Shaping a nanobody against a DUF4258 domain-containing protein

A tyrosine on a short strand marks this site on a DUF4258 domain-containing protein from Pseudomonadota, with helices and loops close by. The binder is a nanobody, numbered sequentially along its chain.

Target: MGQASISRIRDCIRSLNYAVSLHAAEGLDDDNLTIFDLESIILSGRIVERQRDHDWGERKYLIRGRTSDGREAEAAVKLGFDHITLVVITVYLV

Starting nanobody: QVQLVETGGGLVQPGGSLRLSCTASGFPVRFLIMTWYRQAPGKQRELVAVIINPGGSTNYTDSVRGRFTISRDNTKNMVYLQMNSLKPEDTAVYYCNVLDNDSWGQGTQVTVSS

Here is the predicted structure of the unmutated complex.
């Protein structure tokens, strides 16, 4: 199953089993956010949306949480092709 | 902005080996999904290998699986492609990139000649 829970998503972050897409890396830079902020958003966050790609069955999860200094932000994530690594697709302030 | 420079190409006989290097700057490769692509004359650029995390999760196109190994050195911010058992059909310009980036470096030429 390609399903992930918020607990599993947080475990990926805690164990450093995650990667950042180019788009998400640019998003962090554009908003002057660090990798620590990204980790904070996901660790403090909750799943607010689940999206399924009809063609490939891939699930994406929108996580709403807070940066290290308390600003509200969202991160879109999915599991990578290895079903172990969390891939951060986008990050933005709300 | 990530900057990437490929090196290590050359002329090699079939059955030989080469190690390609990719020097990165501007962002830590440890957090990026890094790739190697190649483009043979008259053909479209094709994905060869991908490495997704520091734990070494990798994938390869079928024609190179078992012969090529992608790896990285996060302390030097470098990515490598070890190419073994080279064949004439591996002849191409090889490019290192971040997954889904549409900017390309000069690449490094690999020529496998019988």
């Amino acid at each position: 199953m390609g399903q992930a829970s918020i607990s599993r998503i947080r475990d990926c972050i805690r164990s450093l089993n995650y990667a950042v897409s180019l788009h998400a890396a640019e998003g962090l830079d554009d908003d002057n956010l660090t990798i620590f902020d990204l980790e904070s958003i996901i660790l403090s966050g909750r799943i607010v949306e689940r999206q399924r790609d009809h063609d490939w069955g891939e699930r994406k999860y929108l996580i709403r949480g807070r940066t290290s200094d308390g600003r509200e932000a969202e991160a879109a994530v999915k599991l990578g092709f290895d079903h172990i690594t969390l891939v951060v697709i986008t990050v933005y302030l709300v | 902005q990530v900057q990437l420079v490929e090196t290590g190409g050359g002329l090699v006989q079939p059955g030989g080996s080469l190690r390609l290097s990719c020097t990165a700057s501007g962002f830590p490769v440890r957090f990026l999904i890094m790739t190697w692509y190649r483009q043979a004359p008259g053909k479209q650029r094709e994905l060869v290998a991908v490495i997704i995390n520091p734990g070494g999760s990798t994938n390869y196109t079928d024609s190179v699986r078992g012969r090529f190994t992608i790896s990285r050195d996060n302390t030097k911010n470098m990515v490598y492609l070890q190419m073994n058992s080279l064949k004439p059909e591996d002849t191409a310009v090889y490019y290192c990139n971040v997954l889904d980036n549409d900017s390309w470096g000069q690449g490094t030429q690999v020529t496998v000649s019988s």

Every structure here is computed, and every statement about binding is inferred from those structures without measurement. Each variant is built on the working design, the best so far, and compared with it. Replacements are always in the binder.

Problem: N101 in CDR3 rests against target L22. What does N101->S do?

Solution: It is predicted to boost binding and is carried forward. Serine only grazes L22, while binder P54 gains contact with target Y18 and binder N53 loses its hold on target T85. Leucine may prefer less polar bulk beside it.

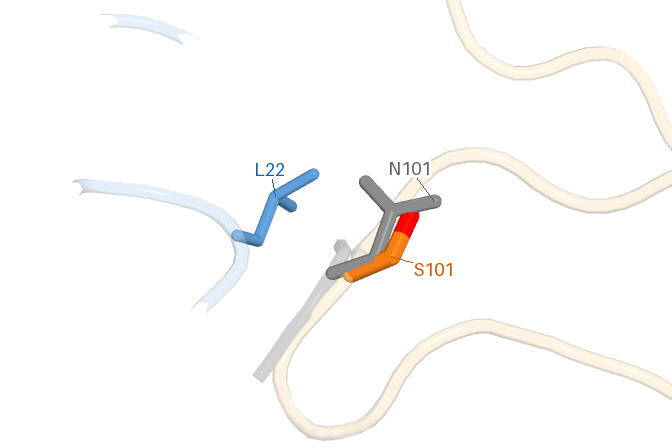
N101->S beside target L22, with the old side chain gray, the new one orange and target residues blue. These views use one predicted model apiece and draw its polar contacts as dashes; only those that persist from model to model count as bonds in the text.

Problem: F31 in CDR1 lies against target Y18 and I35 and forms a backbone hydrogen bond with target V20. How does F31->W fare?

Solution: Predicted binding is weaker. The same contacts remain and do not explain why, though the double ring may fit less comfortably.

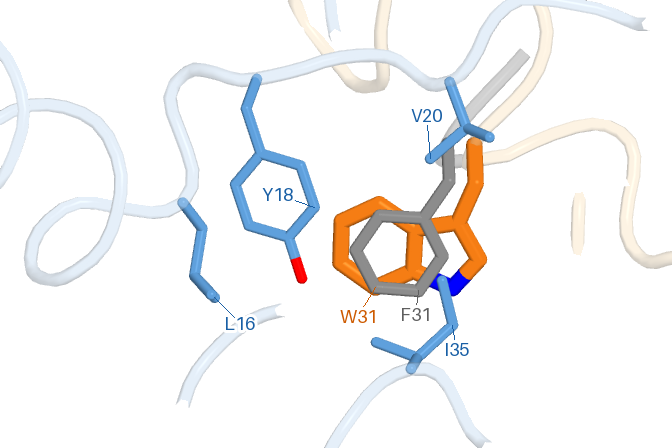
F31->W among target L16, Y18, V20 and I35.

Problem: In CDR2, P54 meets target L16, N17 and Y18, and S57 hydrogen-bonds to target D82. D100 in CDR3 has no stable partner. What follows from P54->R, S57->K and D100->Y?

Solution: The predicted loss is large, and the model cannot place the binder reliably. No single replacement can be blamed.

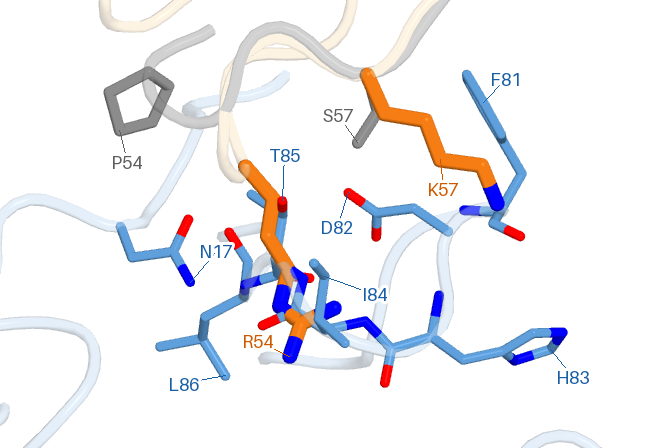
P54->R and S57->K, laid onto the earlier pose, near target N17 and F81 through L86.

Problem: F31 sits against target Y18 and I35, and S57 against target D82. What about F31->L with S57->K?

Solution: Together they are predicted to diminish binding sharply, leaving no dependable pose. Lysine might be expected to suit aspartate, yet both variants carrying it fare badly, though neither isolates it.

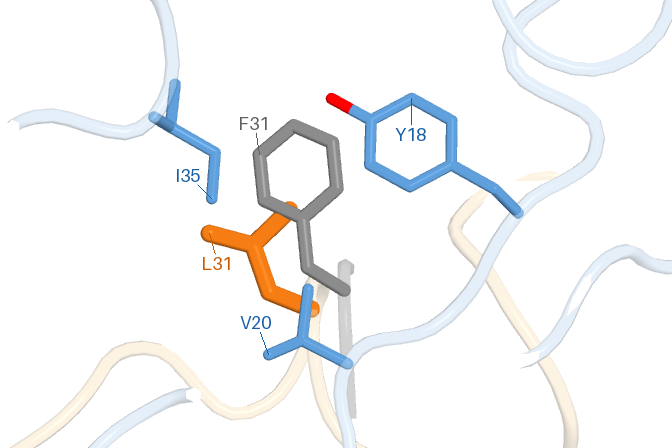
F31->L with target Y18, V20 and I35.

Problem: P54 lies along target L16, N17 and Y18. What happens with P54->Y alone?

Solution: Predicted binding is much weaker. Tyrosine just brushes L16, although binder N53 regains its hydrogen bond to target T85. In this form, the loop probably cannot seat the ring.

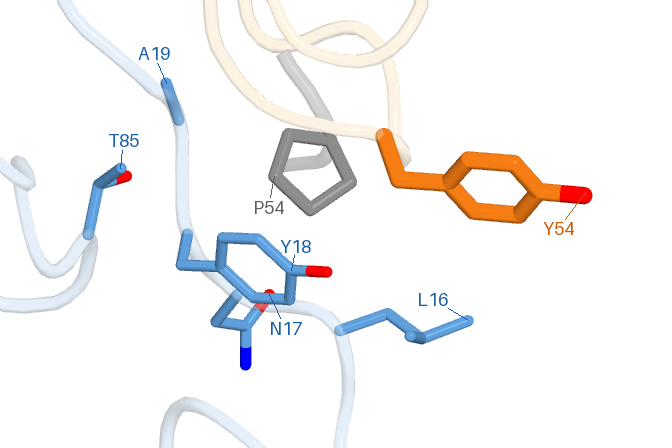
P54->Y near target L16 through A19 and T85.

Problem: V50 in CDR2 touches target F81, while D100 lacks a steady contact. What do V50->L and D100->L bring?

Solution: They bring a large predicted loss. L50 still meets F81, L100 finds no partner, and binder L32 gains contact with target V20. These contacts leave the loss unexplained.

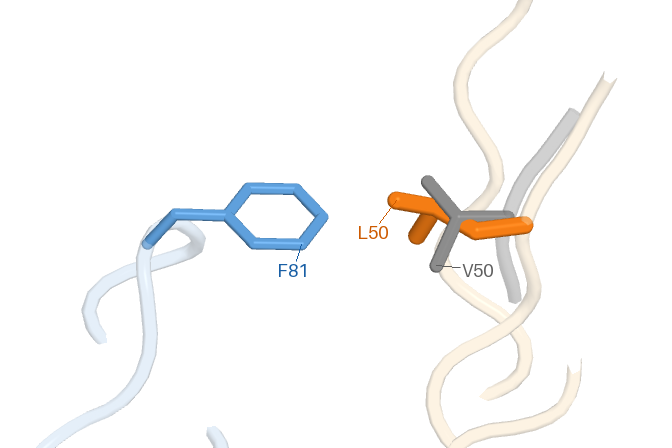
V50->L beside target F81.

Problem: F31 presses against target Y18 and I35. What is the effect of F31->Y?

Solution: Predicted binding is about the same, so phenylalanine stays. Tyrosine keeps those contacts and the backbone bond to target V20, suggesting that its hydroxyl is simply tolerated.

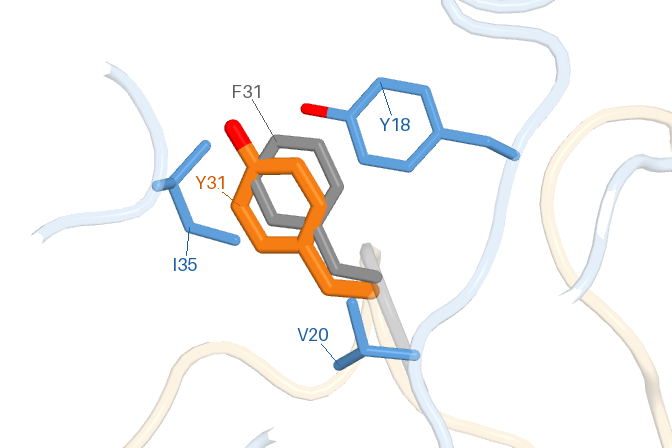
F31->Y with target Y18, V20 and I35.

Problem: S57 touches and hydrogen-bonds to target D82. How does S57->Q compare?

Solution: It is predicted to diminish binding greatly, and no trustworthy pose emerges. With CDR2 arranged this way, the short serine may fit against D82 where a longer side chain cannot.

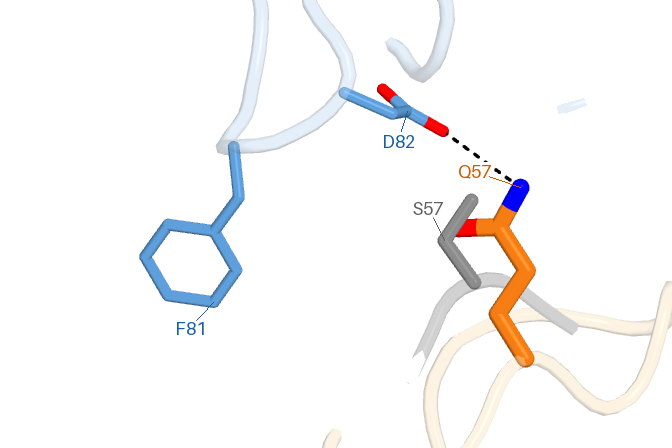
S57->Q near target F81 and D82.

Problem: N53 grazes target Y18, A19 and T85, P54 lies along target L16 to Y18, and G55 brushes target N17. What comes of N53->G, P54->Y and G55->R?

Solution: The result is a predicted gain, and all three enter the working design. Y54 rests on L16 and forms a backbone hydrogen bond with Y18. R55 lies against N17 and bonds to the backbone of target S15. Binder V2, F27 and F31 gain contact with target L22, L28 and V20 respectively, while binder V50 and I52 leave target F81, and I52 also leaves T85.

Unlike proline, tyrosine has a backbone NH to donate, and flexible glycine may let it reach the target strand. Since P54->Y alone is a predicted loss, its neighbours evidently matter.

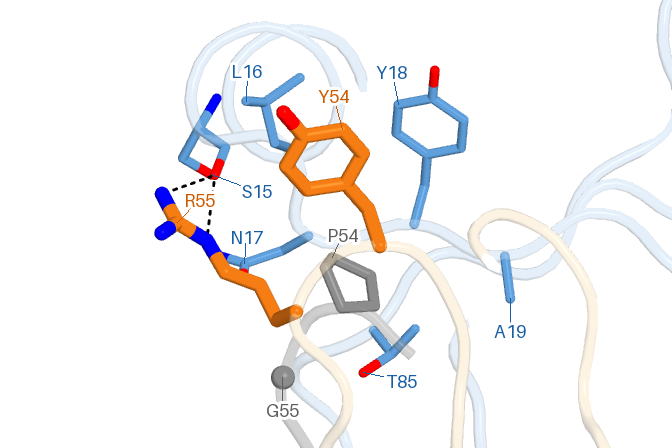
P54->Y and G55->R with target S15 through A19 and T85.

Problem: G53 only skims target Y18 and A19. What does G53->S change?

Solution: Predicted binding is far weaker. Serine finds no steady partner, the bonds from binder Y54 and R55 to the target backbone disappear, and binder V50 and I52 return to target F81. Even a small side chain seems to push the loop back toward its earlier arrangement.

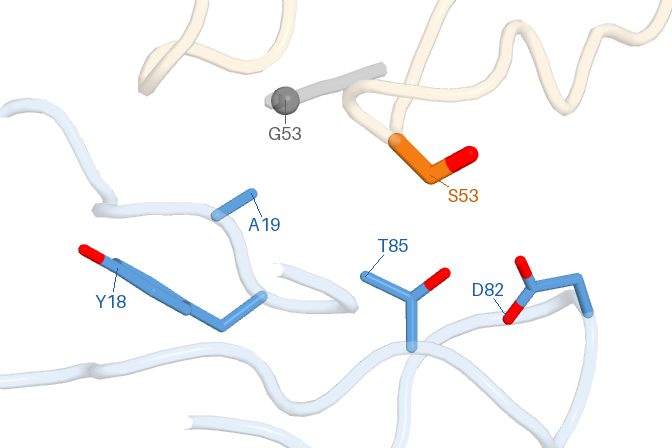
G53->S near target Y18, A19, D82 and T85.

Problem: G53 skims the target strand, while Y54 touches target L16 and bonds to target Y18. What about G53->N with Y54->P?

Solution: The pair gives a large predicted loss. N53 bonds to target T85, but P54 hardly touches L16 and Y18, and binder R55 loses target S15 and N17. Arginine apparently needs the reshaped loop to reach them.

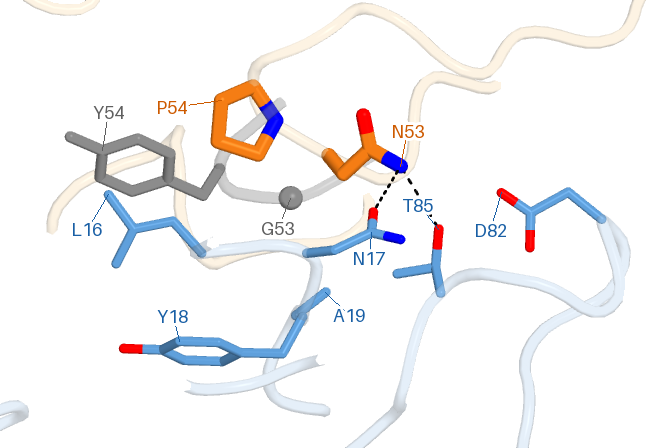
Y54->P and G53->N with target L16 through A19, D82 and T85.

Problem: F31 now meets target Y18, V20 and I35, and S57 has no steady partner. How do F31->Y and S57->Q fare together?

Solution: They are predicted to boost binding, and both are kept. Y31 preserves the ring's contacts, Q57 hydrogen-bonds to target T85, and binder R55 adds target L16. Serine no longer has a bond to lose, so glutamine's reach may now help, although neither replacement is tested alone on this loop.

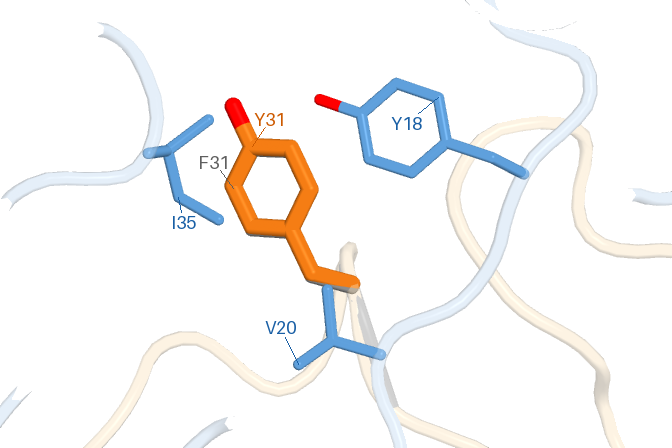
F31->Y against target Y18, V20 and I35.

Problem: V98 in CDR3 leans on target L22. What does V98->L do?

Solution: Predicted binding barely moves, and valine stays. Leucine makes the same contact, so either hydrophobic side chain seems adequate.

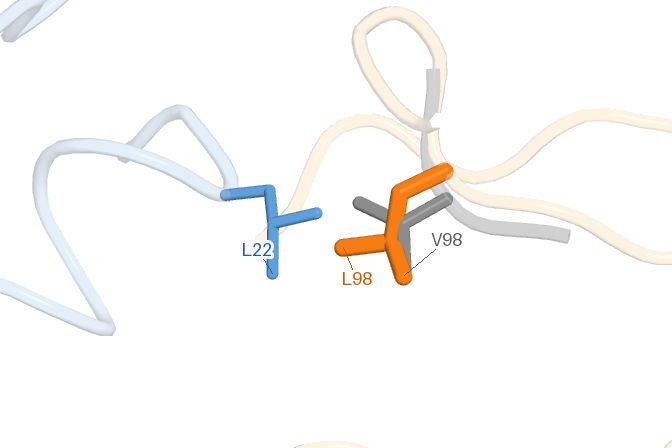
V98->L beside target L22.

Problem: D102 in CDR3 makes no lasting target contact. Does D102->S matter?

Solution: Predicted binding is essentially unchanged, and the replacement is set aside. Serine also stays clear of the target, which probably explains the indifference.

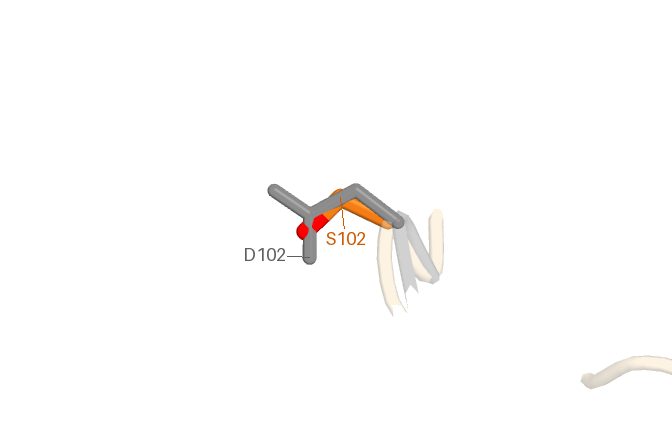
D102->S, with no target residue close enough to draw.

Problem: V98 leans on target L22, L99 grazes it, and D102 has no partner. What follows from V98->L, L99->P and D102->S?

Solution: Predicted binding is stronger, and all three are carried forward. L98 keeps L22, while P99 and S102 have no steady contact. Binder D100 now settles against target S21 and L22 and bonds to the L22 backbone. Because the other two replacements are neutral singly, proline may be positioning D100, alone or with their help.

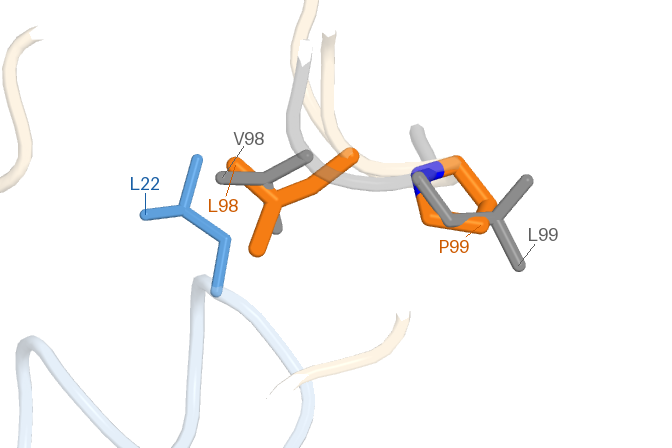
V98->L and L99->P beside target L22.

Problem: In CDR1, V29 has no stable partner and L32 brushes target V20, S21 and A25. G53 skims target Y18 and A19. What about V29->F, L32->F and G53->N?

Solution: This set is predicted to diminish binding severely, with no reliable pose. Losing glycine is a plausible cause, given the other variants at 53, but the new rings may contribute.

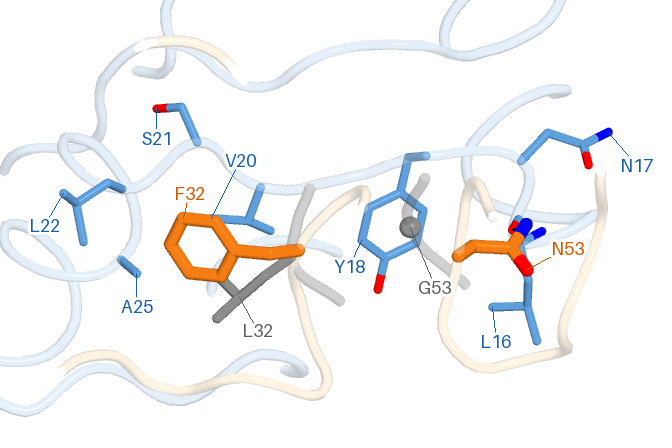
L32->F and G53->N near target L16 through Y18, V20 through L22, and A25.

Problem: L32 brushes target V20, S21 and A25, Y54 rests on target L16, and L98 meets target L22. How do L32->F, Y54->I and L98->I compare?

Solution: The outcome is a predicted loss. F32 lies against S21, L22 and A25, I54 touches L16 and target Y18 and keeps the backbone bond, and I98 retains L22. Binder F27 loses target V20, so the added ring may disturb CDR1, but the cause is not isolated.

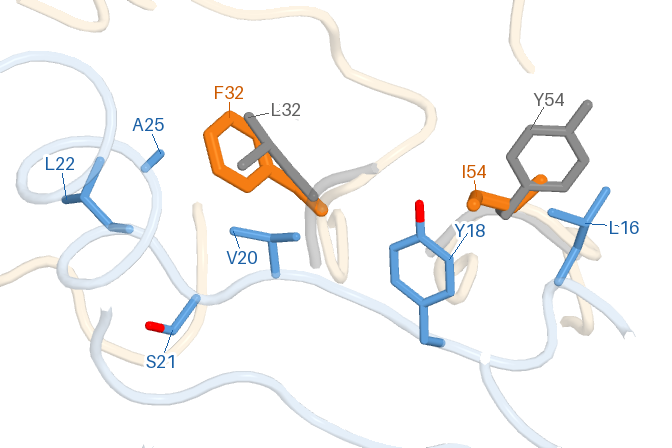
L32->F and Y54->I with target L16, Y18, V20 through L22, and A25.

The best design overall carries Y31, G53, Y54, R55, Q57, L98, P99, S101 and S102. Its predicted binding is far stronger than the starting nanobody's, and its interface is modelled with confidence.

Final nanobody: QVQLVETGGGLVQPGGSLRLSCTASGFPVRYLIMTWYRQAPGKQRELVAVIIGYRGQTNYTDSVRGRFTISRDNTKNMVYLQMNSLKPEDTAVYYCNLPDSSSWGQGTQVTVSS

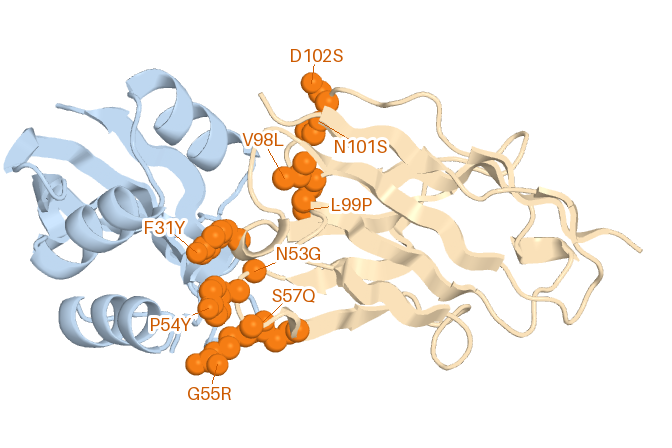
The whole final complex, with the target pale blue, the binder pale orange and side chains that differ from the start as orange spheres.

The predictions favor a binder that grips the target's Y18 to V20 strand through backbone hydrogen bonds from positions 31 and 54, surrounded by hydrophobic packing. Position 31 suits phenylalanine or tyrosine against target Y18, V20 and I35. Binder F27 covers target V20, A25, L28 and I35, and binder I33 covers target A19 and V87.

In CDR2, they favor G53, Y54 and R55 as a unit along target S15 to Y18, with Q57 reaching target T85 once that unit is present. Target L22 suits valine or leucine at binder position 98, and a small serine is preferred at 101. With P99 in place, binder D100 accepts hydrogen bonds from the backbone of target L22 and H23, as aspartate often does at the start of a helix.

The predictions argue against tryptophan at 31, a side chain at 53 in the reshaped loop, and Y54 or Q57 in the original loop. Lysine at 57 and phenylalanine at 32 also merit caution, though they appear only alongside other replacements.